Researcher: A phenylalanine on one strand of our target, an acyltransferase, meets aromatic side chains from both chains of an antibody Fv.

The target is: MKVHGPTELSASTHLGRNVNFNGLRVNGTGTLRIGDNFHSGEDCLIVTQNHRYHGEALPYDANYDLLPVTVGDNVWFGSRVTVLGGVTIGEGAIVQAASCVVKDVPAGAIVGGHPASQFSERDMAHYERLKSEDRFH

The starting Fv is: VH: QVQLVQSGAEVKKPGASVKVSCKAFGYTLTTGFLHWVRQAPGQGLEWVGWINPRNGDTNYAQKFQGRVTMTRDTSISTAYMELSRLRSDDTAVYYCARGGGYSGALAIWGQGTMVTVSS VL: DIQMTQSPSSVSASVGDRVTIACRASESIFILVNWYQQRPGKAPQLLIYADDNLESGVPSRFSGSGSGTDFTLTINSLQPEDFATYYCQQFWGGIFTFGGGTKLEIK

Co-folded model of the target and the binder:
Amino acid sequence: MKVHGPTELSASTHLGRNVNFNGLRVNGTGTLRIGDNFHSGEDCLIVTQNHRYHGEALPYDANYDLLPVTVGDNVWFGSRVTVLGGVTIGEGAIVQAASCVVKDVPAGAIVGGHPASQFSERDMAHYERLKSEDRFH
Amino acid sequence: QVQLVQSGAEVKKPGASVKVSCKAFGYTLTTGFLHWVRQAPGQGLEWVGWINPRNGDTNYAQKFQGRVTMTRDTSISTAYMELSRLRSDDTAVYYCARGGGYSGALAIWGQGTMVTVSS
Amino acid sequence: DIQMTQSPSSVSASVGDRVTIACRASESIFILVNWYQQRPGKAPQLLIYADDNLESGVPSRFSGSGSGTDFTLTINSLQPEDFATYYCQQFWGGIFTFGGGTKLEIK
Repeated sequence: MKVHGPTELSASTHLGRNVNFNGLRVNGTGTLRIGDNFHSGEDCLIVTQNHRYHGEALPYDANYDLLPVTVGDNVWFGSRVTVLGGVTIGEGAIVQAASCVVKDVPAGAIVGGHPASQFSERDMAHYERLKSEDRFH
Repeated sequence: QVQLVQSGAEVKKPGASVKVSCKAFGYTLTTGFLHWVRQAPGQGLEWVGWINPRNGDTNYAQKFQGRVTMTRDTSISTAYMELSRLRSDDTAVYYCARGGGYSGALAIWGQGTMVTVSS
Repeated sequence: DIQMTQSPSSVSASVGDRVTIACRASESIFILVNWYQQRPGKAPQLLIYADDNLESGVPSRFSGSGSGTDFTLTINSLQPEDFATYYCQQFWGGIFTFGGGTKLEIK
């Protein structure tokens, strides 16, 4: 694991090998799983829980809804990416800087915006060749 | 050879519709987003929108919302752009282009299709 | 949408000159800028992608630079085939925006 910027992980965070953080904060105690060869830009945020707003207090009660997040292998986040709870980000996905991920991201997809949606994709033949040759940064 | 080949020139009356085709050669249509860009005579490039050929999802420039429909037929490696309720300022060359990579760069362009709208 | 303001709208230059073309984005987001060349009567061709990467086959006299809101295309030692119109283009969140173009003419 390499850390080149302010990073704050939860006790419920599970990391693969060769992960790199230029700055990432996890908010919440829901499970976060990050695969191998993950890279983040600066000032990223992953949210793994919400307050319960439909309970016995305003604006919310003392309870949380846990919303686990899974990030596959070889994923790259640009700087200032936010991920909301309960999503799966497929292997090889790329999230454009300043984006907010609110739903699942398919493997190899390139997504961006607020809310993020797919606008491009990896060349999967190229991706699979590099993967088969163990060509990791 | 990777190539995009477009349908021929069209002459239309105001109020009509036009449907331009873009056939892909030398690559699998579903491996990149297909964009449409137009250029009025003597003017600059104007983005119309894109289609994801894999699932049919589209994104249109606000100016064209409600008048443009982008479709594809993957069995014949062809994408389409239909523009309705034509008016004279829709007169332009319409290009298809394949976008990709991190920046969405348009590396492969069709030859363009002239659409002339005149009464 | 992010607007791209391209300047100058035209420039006259001589073979061998250094020319710089500018684009400015209306918002400071982590945008990437692509550059295209269009010769008269032809479709545009990609020159530079993601700010400063040369497309395959593009001469090294072309370079791109910039960050934030300000981006430039530079042509070092202008050649006769470089007289064309140049467009910048940004892409963020699935929305494409072109600059207005810069026509490069022989002096």

Modeller: That is target Phe119. Each effect rests on a predicted interface, so structures and outcomes alike are computed, not measured. HC and LC mark the binder's heavy and light chains, each numbered sequentially rather than by an antibody scheme. The reference is the best design so far.

Researcher: Does changing HC threonine 30 to isoleucine, HC phenylalanine 33 to leucine and LC glycine 93 to leucine give better affinity than the start?

Modeller: No, poorer predicted affinity. Originally, HC Phe33 lies against target Gln118, Phe119 and Ser120, HC Thr30 grazes target Glu121, and the LC Gly93 backbone hydrogen-bonds to target Gln96. The variant cannot be placed reliably, and no single mutation can be blamed.

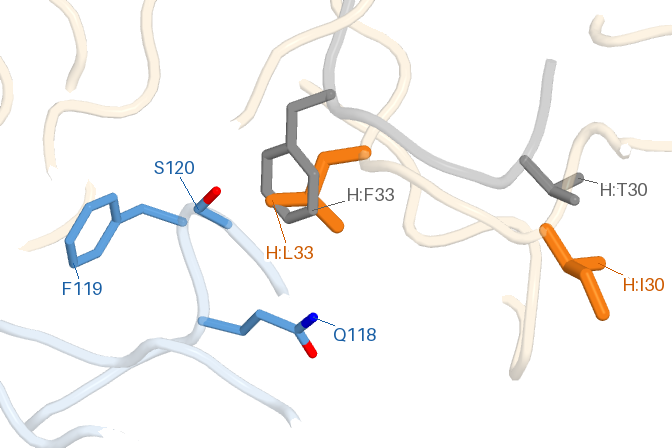
HC phenylalanine 33 to leucine and threonine 30 to isoleucine beside target Gln118, Phe119 and Ser120, with old side chains gray, new ones orange and target residues blue. These views use one predicted model apiece and draw its polar contacts as dashes; the text follows the consensus of the predictions, so the two can differ.

Researcher: Does binding get worse or better with LC phenylalanine 30 to glutamate?

Modeller: Neither, by prediction, so the reference stays. This CDR-L1 ring rests on target Ser79, Arg80 and Ala97, whereas glutamate only brushes the last two. The ring's packing apparently adds little here.

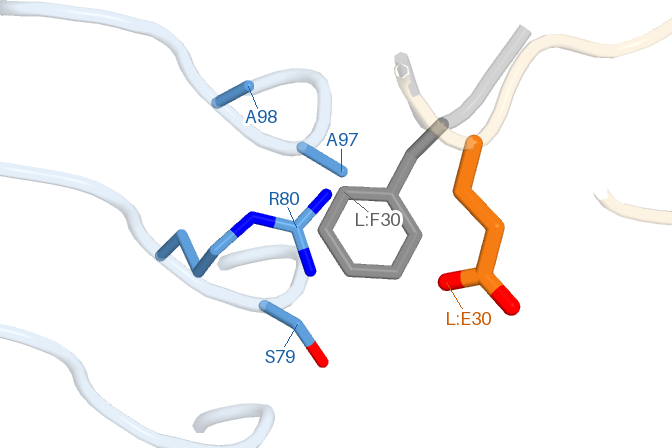
LC phenylalanine 30 to glutamate, with target Ser79, Arg80 and Ala97.

Researcher: Does HC tyrosine 102 to methionine weaken the interaction?

Modeller: Yes, it weakens the modelled interaction. The tyrosine, in CDR-H3, covers target Trp76 and Ile94. A flexible methionine may fit that hydrophobic patch less well, though there is no dependable pose to show it.

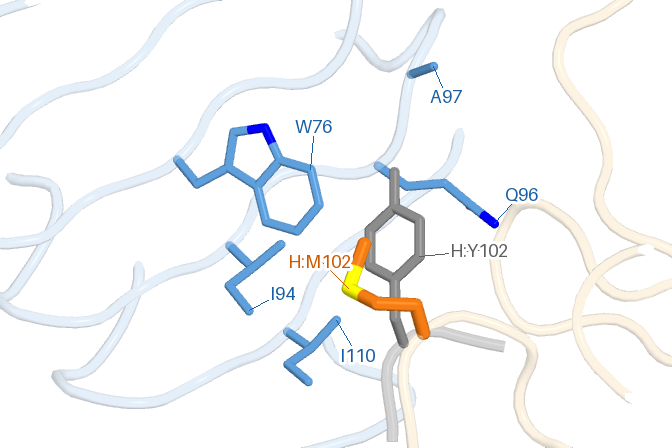
HC tyrosine 102 to methionine, with target Trp76 and Ile94.

Researcher: If HC glycine 101 to histidine were the only difference, would binding remain the same?

Modeller: No, it is expected to decrease. The glycine backbone hydrogen-bonds to target Ser120, a close approach that a side chain could obstruct. Where histidine would sit is uncertain.

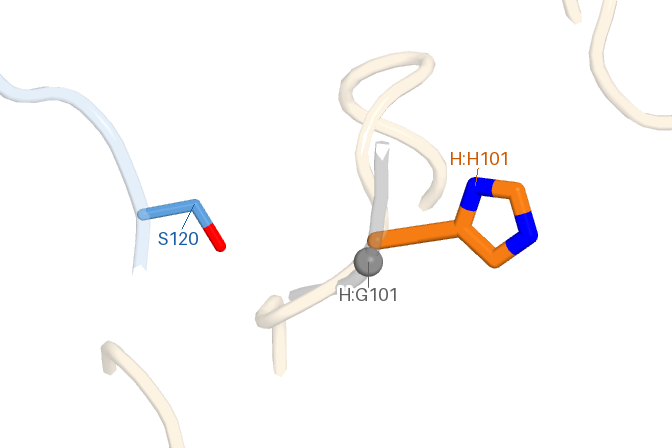
HC glycine 101 to histidine, with target Ser120.

Researcher: Briefly, what do HC tryptophan 50 to isoleucine, HC tyrosine 102 to histidine and LC tryptophan 92 to histidine do together?

Modeller: They impair predicted binding. In the reference, HC Trp50 meets target Phe119 and HC Tyr102 covers the hydrophobic patch. LC Trp92 lies across target Gln96, Ala98, Gly113 and His114 and hydrogen-bonds to the target Ala97 backbone. Losing aromatic surface probably hurts, but the pose is unresolved and the effects are inseparable.

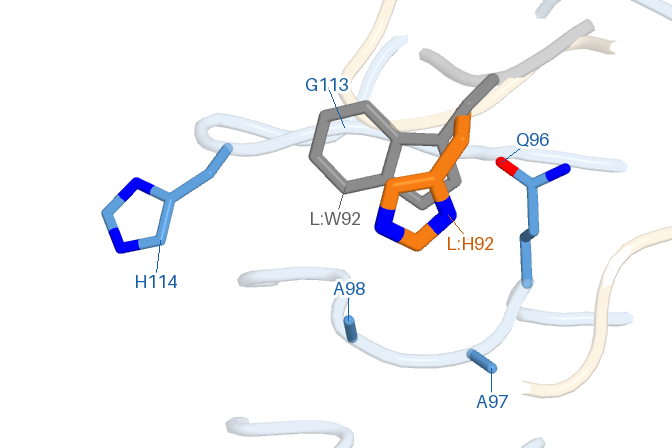
LC tryptophan 92 to histidine, with target Gln96, Ala97, Ala98 and His114.

Researcher: Does LC phenylalanine 91 to alanine give better affinity than the reference?

Modeller: Yes, far better predicted affinity, and this design becomes the reference. The CDR-L3 phenylalanine presses against target Phe119, while alanine only skims that residue and target Gln96. The contacts do not explain the gain; removing bulk may let the loop settle better.

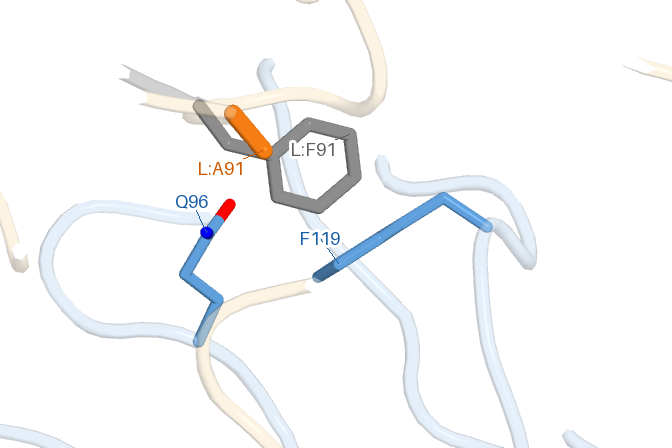
LC phenylalanine 91 to alanine, with target Gln96 and Phe119.

Researcher: Is binding worse or better with LC tryptophan 92 to methionine?

Modeller: Worse, the prediction suggests. In this reference, tryptophan covers target Gln96, Ala98 and Gly113 and bonds to the target Ala97 backbone. Methionine has neither a flat ring nor a side-chain hydrogen-bond donor, which may be why it merely grazes that surface.

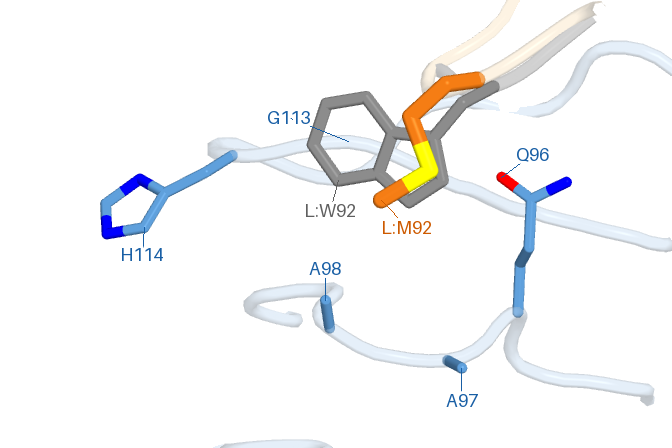
LC tryptophan 92 to methionine, with target Gln96, Ala97, Ala98 and Gly113.

Researcher: Does HC arginine 54 to asparagine weaken the interaction?

Modeller: No, the computed interaction is essentially unaffected, and arginine stays. Its salt bridge from CDR-H2 to target Glu121 gives way to a faint contact. The charge pair may barely repay the cost of shedding water.

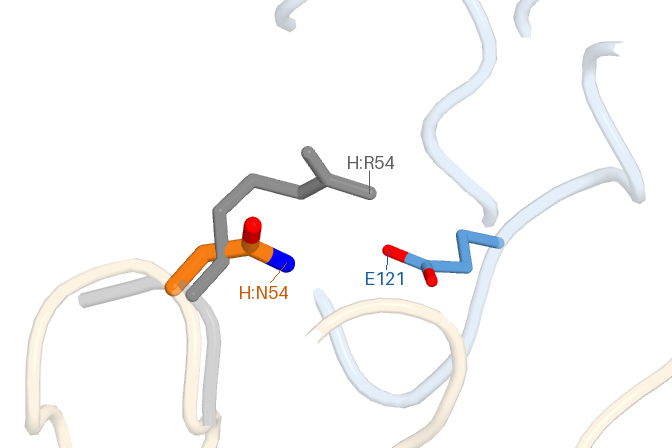
HC arginine 54 to asparagine, with target Glu121.

Researcher: With LC tryptophan 92 to valine alone, would binding stay the same?

Modeller: No, predicted binding decreases. Valine trades the ring's packing and hydrogen bond for a light touch on target Gln96. Packing also disappears between HC Trp50 and target Phe119, and between LC Phe30 and target Arg80, suggesting that LC Trp92 steadies the wider interface.

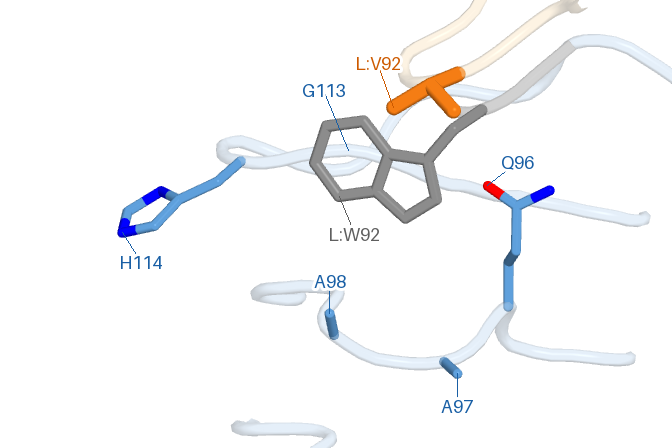
LC tryptophan 92 to valine, with target Gln96, Ala97 and Ala98.

Researcher: Briefly: LC glycine 94 to tryptophan and binding?

Modeller: It is predicted to impair it severely. The glycine just reaches target Phe119, and the variant has no trustworthy placement. There may be no room for an indole, or CDR-L3 may need glycine's backbone freedom.

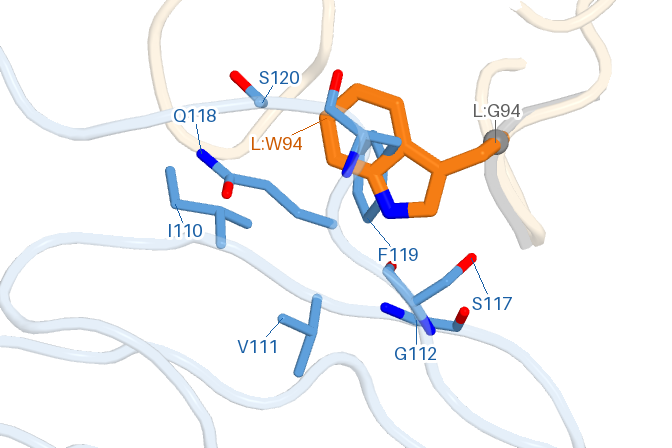
LC glycine 94 to tryptophan, laid onto the earlier design's pose, with target Ile110, Gly112 and Phe119.

Researcher: Does HC phenylalanine 33 to serine give better affinity?

Modeller: No, far poorer computed affinity, with no reliable pose. A small polar serine presumably cannot replace the CDR-H1 ring spread along target Gln118, Phe119 and Ser120.

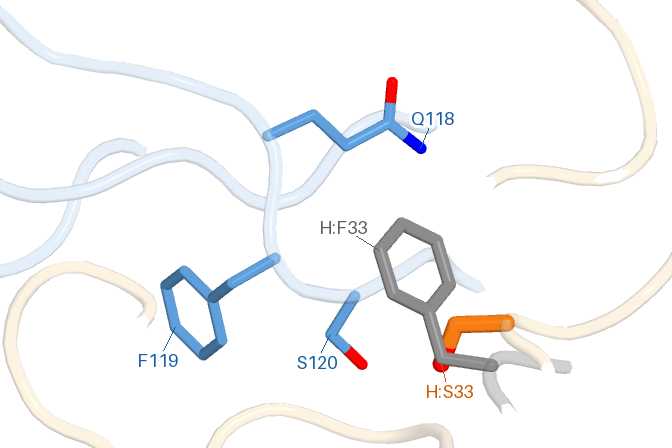
HC phenylalanine 33 to serine, with target Gln118, Phe119 and Ser120.

Researcher: Is binding worse or better with HC glycine 32 to alanine, HC glycine 101 to lysine and LC isoleucine 29 to leucine?

Modeller: Worse, as modelled. HC Lys101 loses the backbone bond to target Ser120, only brushing it and target Ile110. The other two positions remain marginal contacts, and HC Tyr102 gains packing against target Ile110. The lost bond is a plausible cause, but this design does not isolate it.

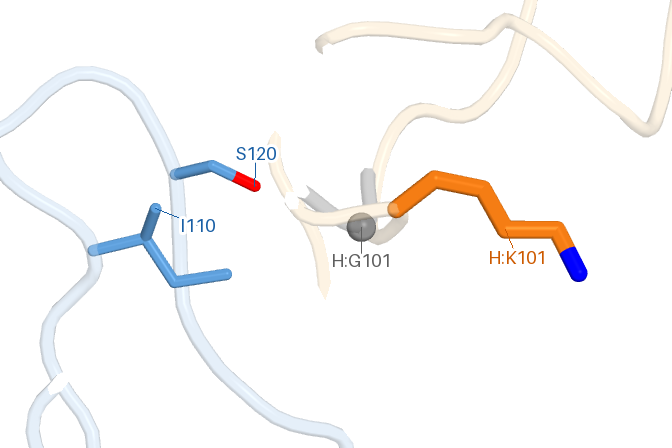
HC glycine 101 to lysine, with target Ile110 and Ser120.

Researcher: On the present reference, does LC phenylalanine 30 to glutamate weaken the interaction?

Modeller: No, the predicted interaction tightens, and the mutation is kept. Glutamate gives up the ring's contact with target Ser79, still rests against target Ala97, and forms a salt bridge with target Arg80. The same mutation is neutral alongside LC Phe91, so LC Ala91 may allow a fit that brings the charges together.

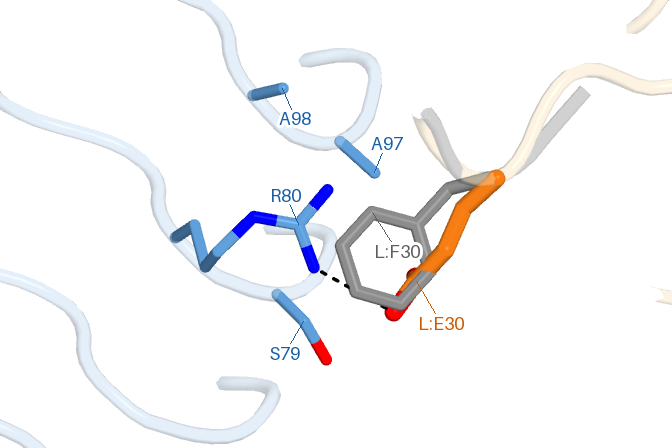
LC phenylalanine 30 to glutamate, with target Ser79, Arg80 and Ala97.

Researcher: If LC alanine 91 to asparagine were the only change, would binding remain the same?

Modeller: No, it is expected to fall. Both residues only skim target Gln96 and Phe119, so the contacts offer no explanation. Taken with phenylalanine, the result suggests a preference for a small side chain.

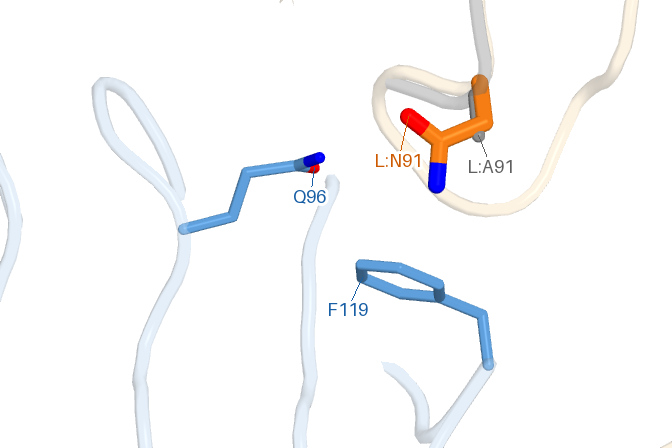
LC alanine 91 to asparagine, with target Gln96 and Phe119.

Researcher: Briefly, what about HC threonine 31 to serine, HC glycine 32 to serine and LC tryptophan 92 to phenylalanine?

Modeller: Together they greatly impair predicted binding. HC Ser31 grazes target Glu121 as threonine does, but HC Ser32 loses the backbone bond that glycine now makes to that residue. LC Phe92 keeps the packing without the bond to target Ala97, whose backbone instead bonds to HC Tyr102 as that ring meets target Gln96. Either lost bond could contribute.

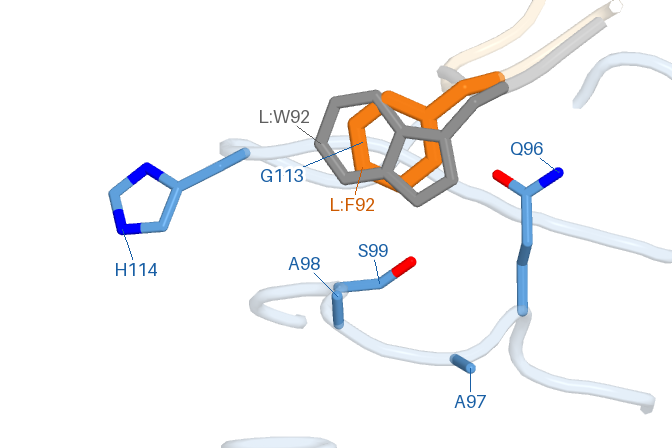
LC tryptophan 92 to phenylalanine, with target Gln96, Ala97, Ala98 and Gly113.

Researcher: Do HC leucine 29 to phenylalanine, HC threonine 30 to histidine and HC tyrosine 102 to isoleucine give better affinity?

Modeller: Yes, better predicted affinity, and all three carry forward. Like their predecessors, HC Phe29 makes no lasting target contact, HC His30 brushes target Glu121, and HC Ile102 covers target Trp76 and Ile94. The LC Ile29 backbone gains a hydrogen bond to target Arg80, while LC Glu30 loses its packing against target Ala97. The Fv may sit a little differently, but no single mutation earns the credit.

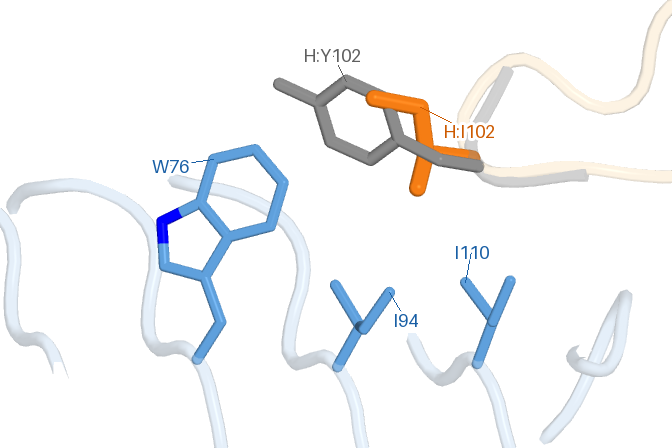
HC tyrosine 102 to isoleucine, with target Trp76, Ile94 and Ile110.

Researcher: Which design ranks highest overall?

Modeller: That last one, predicted to bind far better than the start, with a confidently modelled interface. It carries HC Phe29, His30 and Ile102 with LC Glu30 and Ala91.

Its sequence is: VH: QVQLVQSGAEVKKPGASVKVSCKAFGYTFHTGFLHWVRQAPGQGLEWVGWINPRNGDTNYAQKFQGRVTMTRDTSISTAYMELSRLRSDDTAVYYCARGGGISGALAIWGQGTMVTVSS VL: DIQMTQSPSSVSASVGDRVTIACRASESIEILVNWYQQRPGKAPQLLIYADDNLESGVPSRFSGSGSGTDFTLTINSLQPEDFATYYCQQAWGGIFTFGGGTKLEIK

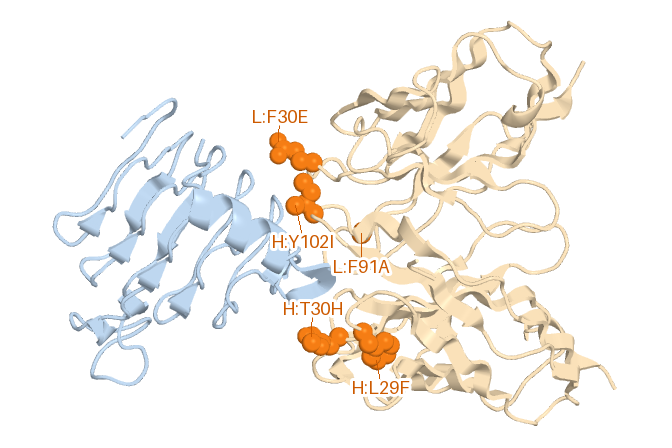
The whole final complex, with the target pale blue, the binder pale orange and side chains that differ from the start as orange spheres.

Researcher: What does this target want from a binder?

Modeller: The predictions favor two aromatic anchors: HC Phe33 along the target strand around Phe119, with HC Trp50 alongside, and LC Trp92, which combines broad packing with a bond to the target Ala97 backbone. Target Trp76 and Ile94 accept tyrosine or isoleucine at HC 102, though isoleucine appears only with other mutations and methionine fares worse than tyrosine.

They also favor alanine at LC 91 and, with it, glutamate at LC 30 facing target Arg80, whereas the HC Arg54 salt bridge seems dispensable. Glycine is preferred at HC 101 and LC 94, and less certainly at HC 32 and LC 93, where its backbone bonds to the target. The changes to avoid are shrinking the anchors, enlarging LC Ala91 and putting bulk on those glycines.